# Tuning a minibinder against an ImmA/IrrE family metallo-endopeptidase

Target sequence: MIKQEIYLEKYDWNVIVCHIANQEDVDEAMDLLSSIDCKGQPLLDAYDHISTDSSNKGLTYTNVSKKTSVVLICKSTSEGEYINSLTHEMFHVVAHICNHLGIDMQGEEPCYLMGWLCQSIL

Starting binder, 93 residues: QRARASVSVELTPKGERLTITVTVGKQRFIWTLDLAQLRGPSAEEKRALAVLLRAAANGVDTDDDGDAGEALARRIYRAAQILSRALIRDLMQ

The site centers on the endopeptidase's N-terminal strand. The binder's third strand runs antiparallel to it, with binder R28, I30, T32 and D34 making backbone hydrogen bonds to target Y7, E5, K3 and M1. Alongside, the binder's second helix covers a patch formed by target I2, H19, A21 and Y82.

All structures and binding effects here are computed predictions, not measurements. Each mutant changes one binder residue in the baseline, meaning the best design so far, and is compared with that baseline.

## K26->R

Q: Binder K26 sits in a loop and rests against target E9. How would K26->R change the interaction?

A: It likely wouldn't change the predicted binding, so K26 stays. Arginine keeps the contact and adds a salt bridge to E9, but competition from water may leave that pairing worth little.

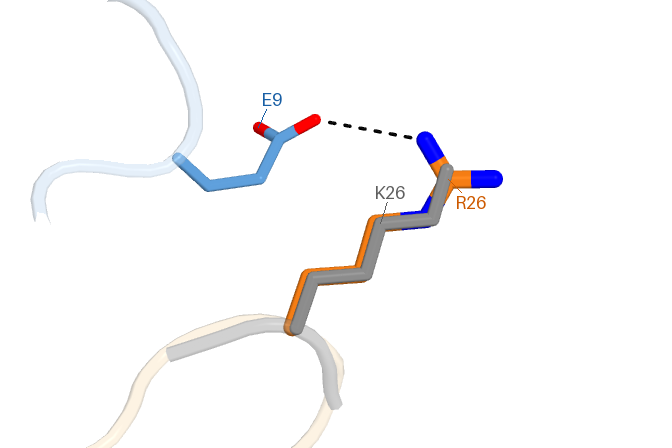
K26->R beside target E9, with the old side chain in gray, the new one in orange and the target in blue. Each close-up shows one of several predicted models, with close polar atoms joined by dashes; some don't hold up in repeat predictions, and the text doesn't count them.

## R74->E

Q: Binder R74, in the second helix, has no lasting contact with the target. Would the R74->E mutant bind better or worse than the baseline?

A: Neither; it is predicted to bind about the same, and R74 remains. Glutamate makes no lasting contact either, probably explaining why the charge reversal goes unnoticed.

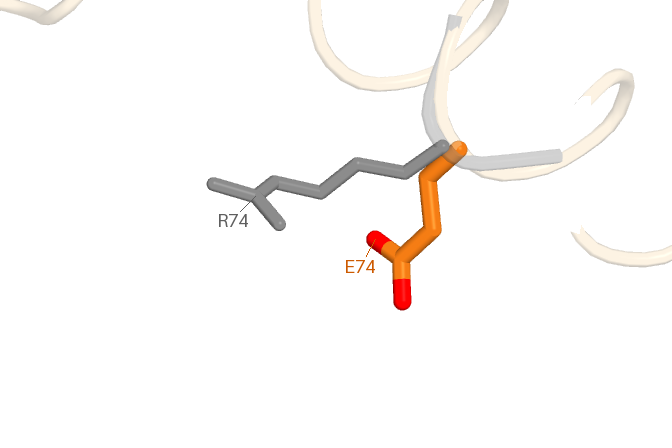
R74->E, with no target residue near enough to draw.

## F29->H

Q: Binder F29, on the third strand, leans on target I6. Does F29->H help, hurt or make no difference?

A: It helps predicted binding, and H29 joins the baseline. Histidine still meets target I6, reaches S120 and hydrogen-bonds to Q4. Nearby, binder W31 gains a hydrogen bond to target Q4, and binder Q27 gains one to the backbone of target E9. A ring with polar nitrogens seems to suit this partly polar surface.

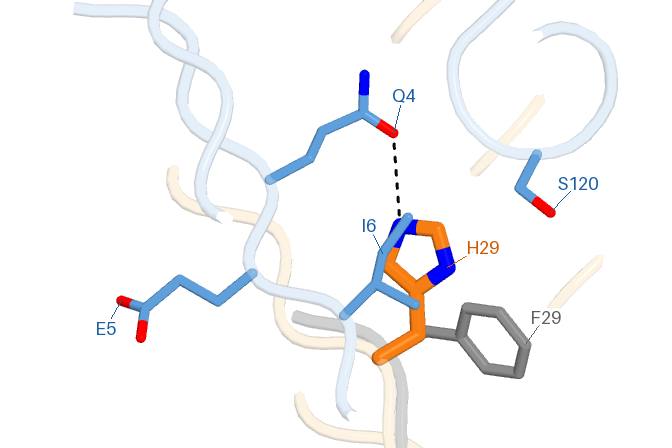
F29->H with target Q4, E5, I6 and S120.

## I30->Y

Q: Binder I30 lies against target E5 and pairs with its backbone. Does I30->Y make this a weaker binder?

A: Yes, it is predicted to be weaker, so I30 stays. Tyrosine makes the same contacts, which leaves the loss unexplained. Perhaps compact, beta-branched isoleucine fits this strand position better than a large ring.

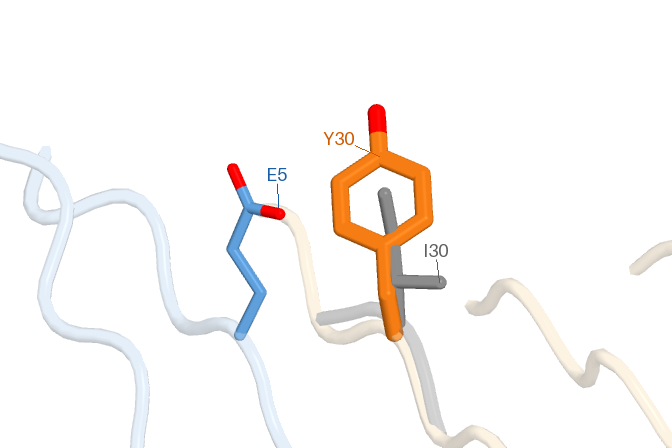
I30->Y beside target E5.

## L87->K

Q: Binder L87, in the second helix, presses against target I2. Is L87->K an upgrade over the baseline?

A: No, it's a predicted downgrade, and L87 is kept. Lysine still touches target I2, but binder I88 loses its contact there. New contacts elsewhere, including a hydrogen bond from binder Q37 to target D25, don't compensate. The likely cost is placing a charge in a hydrophobic cluster.

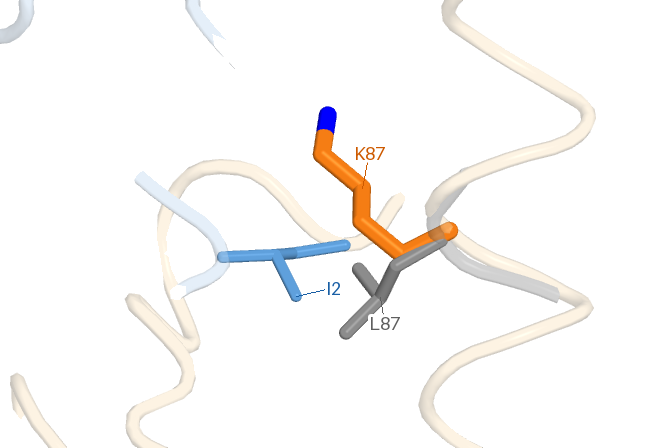
L87->K beside target I2.

## W31->S

Q: Binder W31, in the middle of the paired strand, covers target Q4 and hydrogen-bonds to it. How would W31->S change the interaction?

A: It would greatly weaken predicted binding, so W31 stays. Serine only grazes target K3 and Q4. Binder H29 loses its bond to target Q4 and its contact with S120, and binder Q27 lets go of target E9. Binder Q81 picks up bonds to the backbone of target Q119 and S120, but these don't make up the loss. Tryptophan's bulk apparently supports the surrounding network.

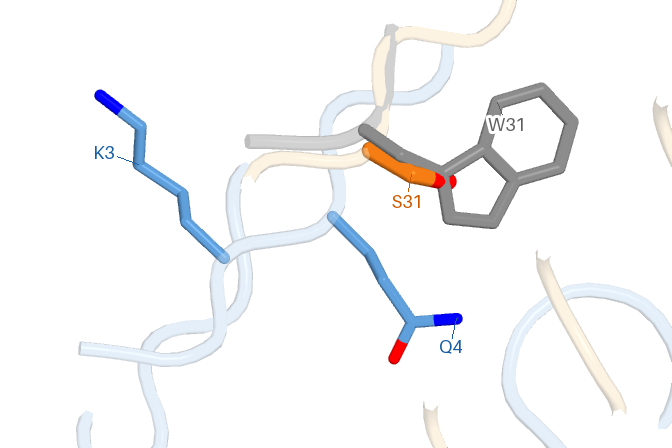
W31->S with target K3 and Q4.

## Q37->Y

Q: Binder Q37, in a loop, just brushes target M1, I2, A21, N22 and D25. Would the Q37->Y mutant bind better or worse than the baseline?

A: Neither; predicted binding is about the same, and the baseline stands. Tyrosine settles against target M1, I2 and A21 and hydrogen-bonds to N22 and D25. The cost of stripping water from those polar groups may cancel the gain.

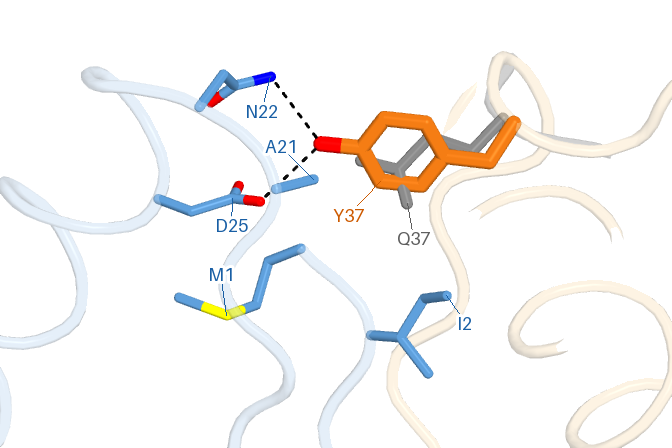
Q37->Y among target M1, I2, A21, N22 and D25.

## S84->Y

Q: Binder S84, in the second helix, makes only light contact with target I2 and Q4. How does S84->Y rate: helpful, harmful or neutral?

A: Harmful to predicted binding, so S84 remains. Tyrosine lies against target I2, Q4 and H19 and hydrogen-bonds to H19. However, binder H29 loses its links to target Q4 and S120, and binder Q27 loses its bond to target E9. The large ring probably crowds the arrangement around Q4.

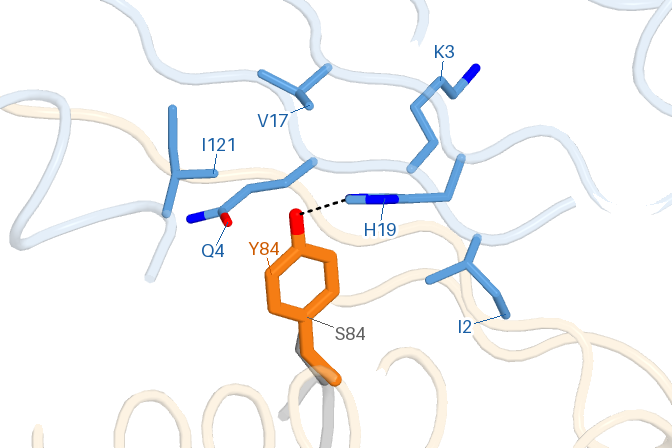
S84->Y with target I2, K3, Q4, V17, H19 and I121.

## Q37->L

Q: Binder Q37 still skims target M1, I2, A21, N22 and D25 from its loop. Does Q37->L make this a weaker binder?

A: No, it is predicted to be a stronger one, and L37 joins H29 in the baseline. Leucine nestles against target M1, I2 and A21, while binder M92 gains contact with target S78. Tyrosine makes these contacts too, so leucine's advantage may lie in covering the hydrophobic patch with less bulk and no polar group to bury.

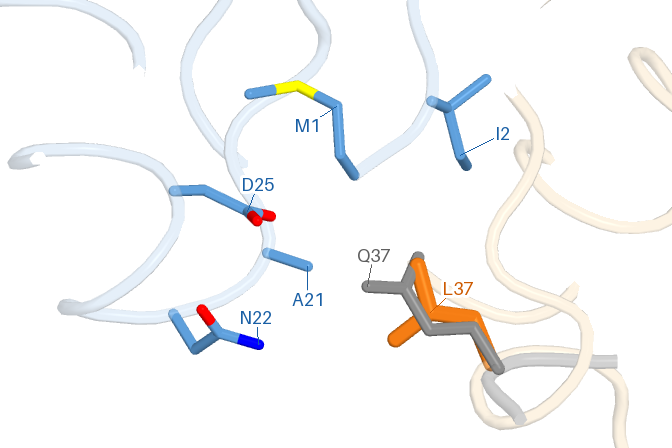
Q37->L among target M1, I2, A21, N22 and D25.

## I88->M

Q: Binder I88, in the second helix, sits against target I2, H19 and Y82. Is I88->M an upgrade over the baseline?

A: No, it's a sideways move in predicted binding, and I88 stays. Methionine keeps only the H19 contact, while binder L91 picks up target H19 and K75. The neighboring side chain may be taking up the slack.

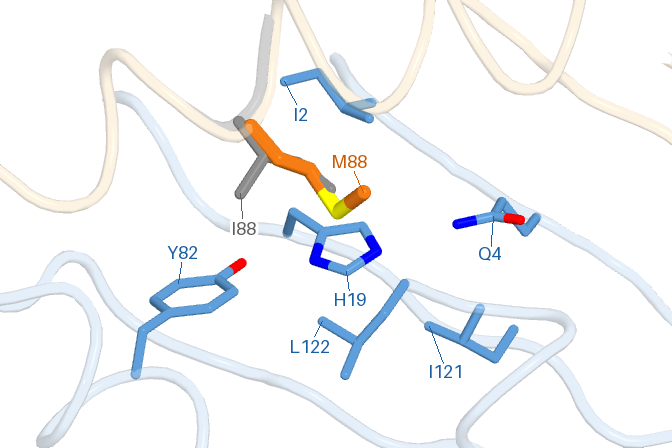
I88->M with target I2, Q4, H19, Y82, I121 and L122.

## H29->F

Q: Binder H29 hydrogen-bonds to target Q4 and touches I6 and S120. How would H29->F, restoring the original strand residue, change the interaction?

A: It is expected to weaken it, so H29 is kept. Phenylalanine contacts target I6 and W116 but cannot make the side-chain bond to Q4. The bonds from binder W31 to target Q4 and binder Q27 to target E9 also disappear. This reversal supports the idea that histidine organizes a polar network.

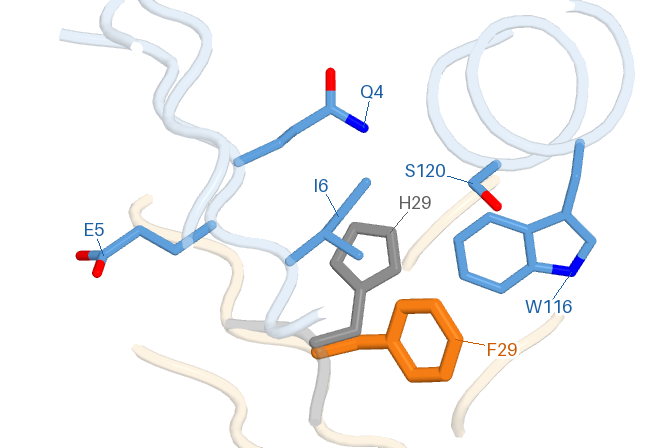
H29->F with target Q4, E5, I6, W116 and S120.

## L91->W

Q: Binder L91, near the end of the second helix, touches target I2 and A21. Would the L91->W mutant bind better or worse than the baseline?

A: Neither; computed binding is about the same, and L91 remains. Tryptophan keeps those contacts, spreads over target H19, I20, I73 through S76 and Y82, and hydrogen-bonds to the I20 backbone. The contacts don't explain why so much extra coverage brings no benefit.

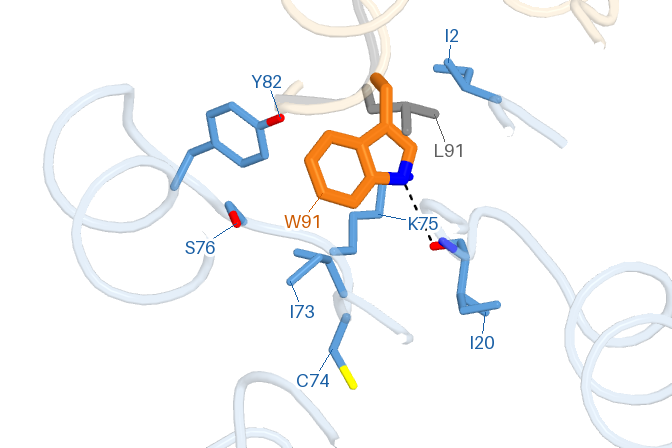
L91->W with target I2, I20, I73, C74, K75, S76 and Y82.

## K26->R, with H29 and L37 present

Q: Binder K26 still rests on target E9 from its loop. On this baseline, does K26->R help, hurt or stay neutral?

A: It is predicted to be neutral, so K26 stays. Arginine touches E9, this time without a salt bridge. The matching outcomes suggest that the bridge matters little.

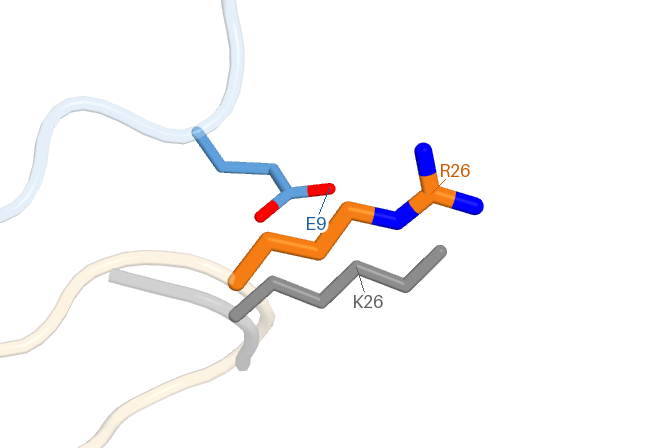
K26->R beside target E9.

## R28->W

Q: Binder R28, on the third strand, lies along target Y7 and pairs with its backbone. Does R28->W make this a weaker binder?

A: No, predicted binding is essentially unchanged, and R28 is retained. Tryptophan preserves both interactions with Y7 and adds contact with target E5. The backbone pairing may matter more here than the side chain.

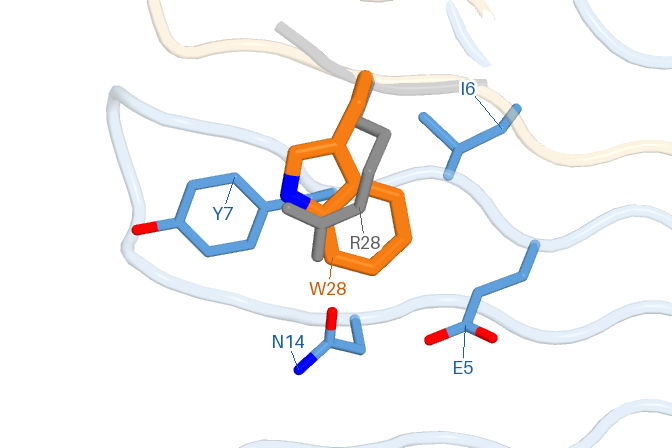
R28->W with target E5, I6, Y7 and N14.

## R28->I

Q: R28->I puts a shorter, uncharged side chain where binder R28 meets target Y7. Is it an upgrade over the baseline?

A: No, it's a predicted sideways move, so R28 stays. Isoleucine keeps the backbone bond and the packing against Y7. Charged, aromatic and aliphatic residues all manage this, suggesting a tolerant position.

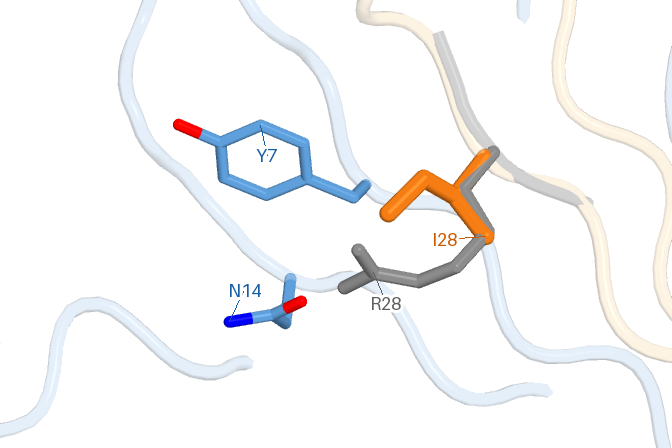
R28->I with target Y7 and N14.

## I30->F

Q: Binder I30 touches target E5 across the paired strands and bonds to its backbone. How would I30->F change the interaction?

A: It would weaken modelled binding, and I30 remains. The contacts with E5 persist and offer no explanation. Since phenylalanine and tyrosine both do worse, ring bulk or the loss of beta-branching is a likelier cause than tyrosine's hydroxyl.

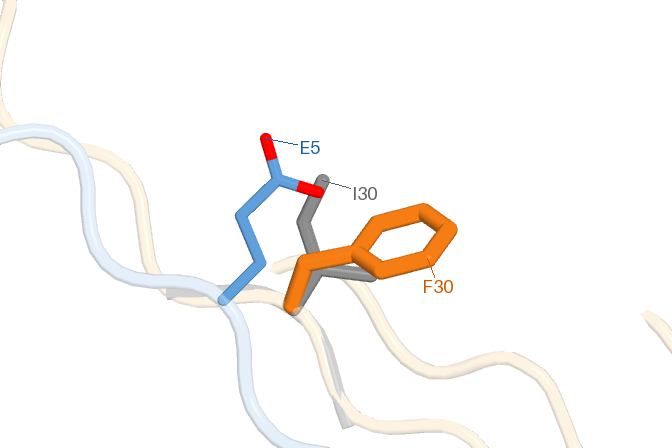
I30->F beside target E5.

## I88->R

Q: From the second helix, binder I88 covers target I2, H19 and Y82. Would the I88->R mutant bind better or worse than the baseline?

A: Neither; it is expected to bind about the same, so I88 stays. Arginine lies against target Y82 and L122 instead, and binder W31 loses its bond to target Q4. Arginine's long stem may supply packing while its charged tip stays within reach of water.

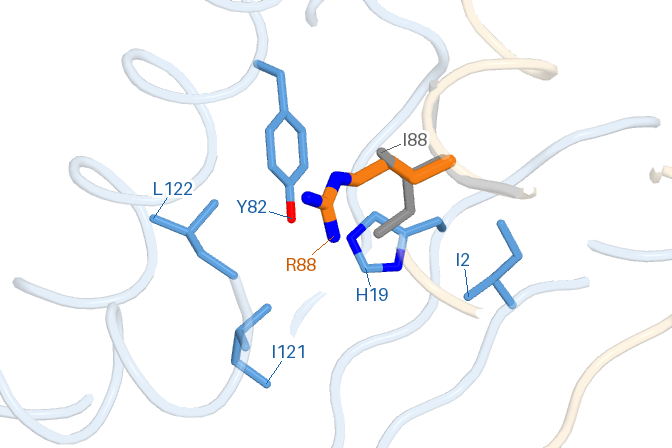
I88->R with target I2, H19, Y82, I121 and L122.

## I88->L

Q: I88->L moves the branch point of the binder side chain that meets target I2, H19 and Y82. Is that helpful, harmful or neutral?

A: Neutral for predicted binding, and I88 is kept. Leucine holds on to target I2 and H19 but not Y82. Together with methionine and arginine, it suggests that no single contact from this position is essential.

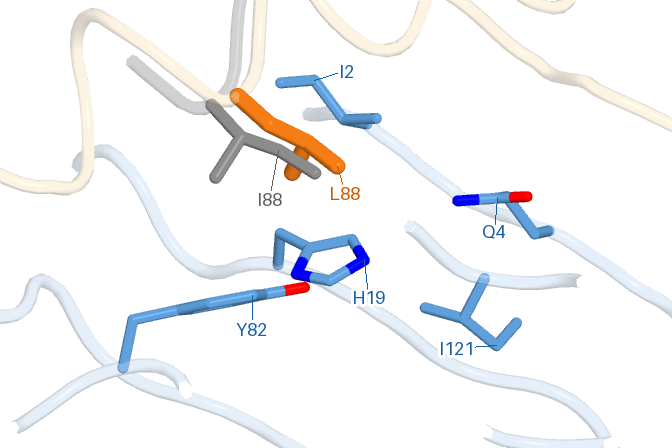
I88->L with target I2, Q4, H19, Y82 and I121.

## The best design: F29->H/Q37->L

The best design carries F29->H/Q37->L. It is predicted to bind far better than the starting binder, and its interface is modelled with confidence.

Final sequence: QRARASVSVELTPKGERLTITVTVGKQRHIWTLDLALLRGPSAEEKRALAVLLRAAANGVDTDDDGDAGEALARRIYRAAQILSRALIRDLMQ

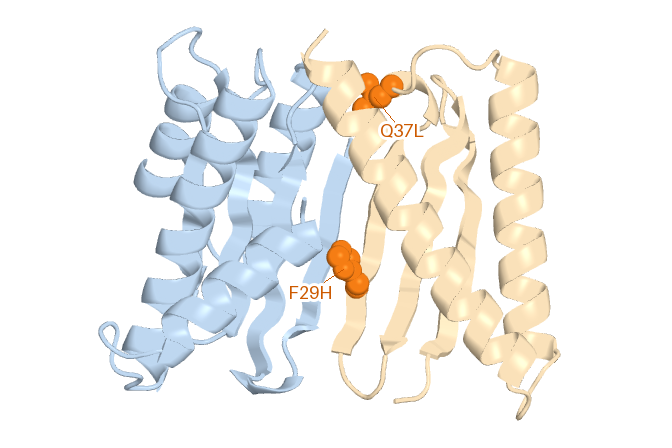
The whole final complex, with the target in pale blue, the binder in pale orange and the side chains of F29->H/Q37->L as orange spheres.

## What this target wants from a binder

The predictions favor a strand paired with target M1 through Y7, using the backbone of binder positions 28, 30, 32 and 34. Position 28 accepts varied side chains, while position 30 prefers isoleucine to either aromatic ring tried. Around target Q4, the favored binder arrangement is a hydrogen-bonding histidine at 29, a bulky tryptophan at 31 and a small residue such as serine at 84.

Around target M1, I2 and A21, the predictions favor medium-sized hydrophobic side chains, particularly leucine at binder positions 37 and 87. Binder positions 88 and 91 extend that packing but are more forgiving: 88 tolerates methionine, leucine and arginine, and 91 tolerates tryptophan.

Above all, the predictions argue against shrinking binder W31 to serine. They also disfavor phenylalanine at 29, tyrosine at 84 and lysine at 87. Extra contacts alone are a poor guide, since a salt bridge at 26, added hydrogen bonds at 37 and a broader footprint at 91 all leave predicted binding about the same.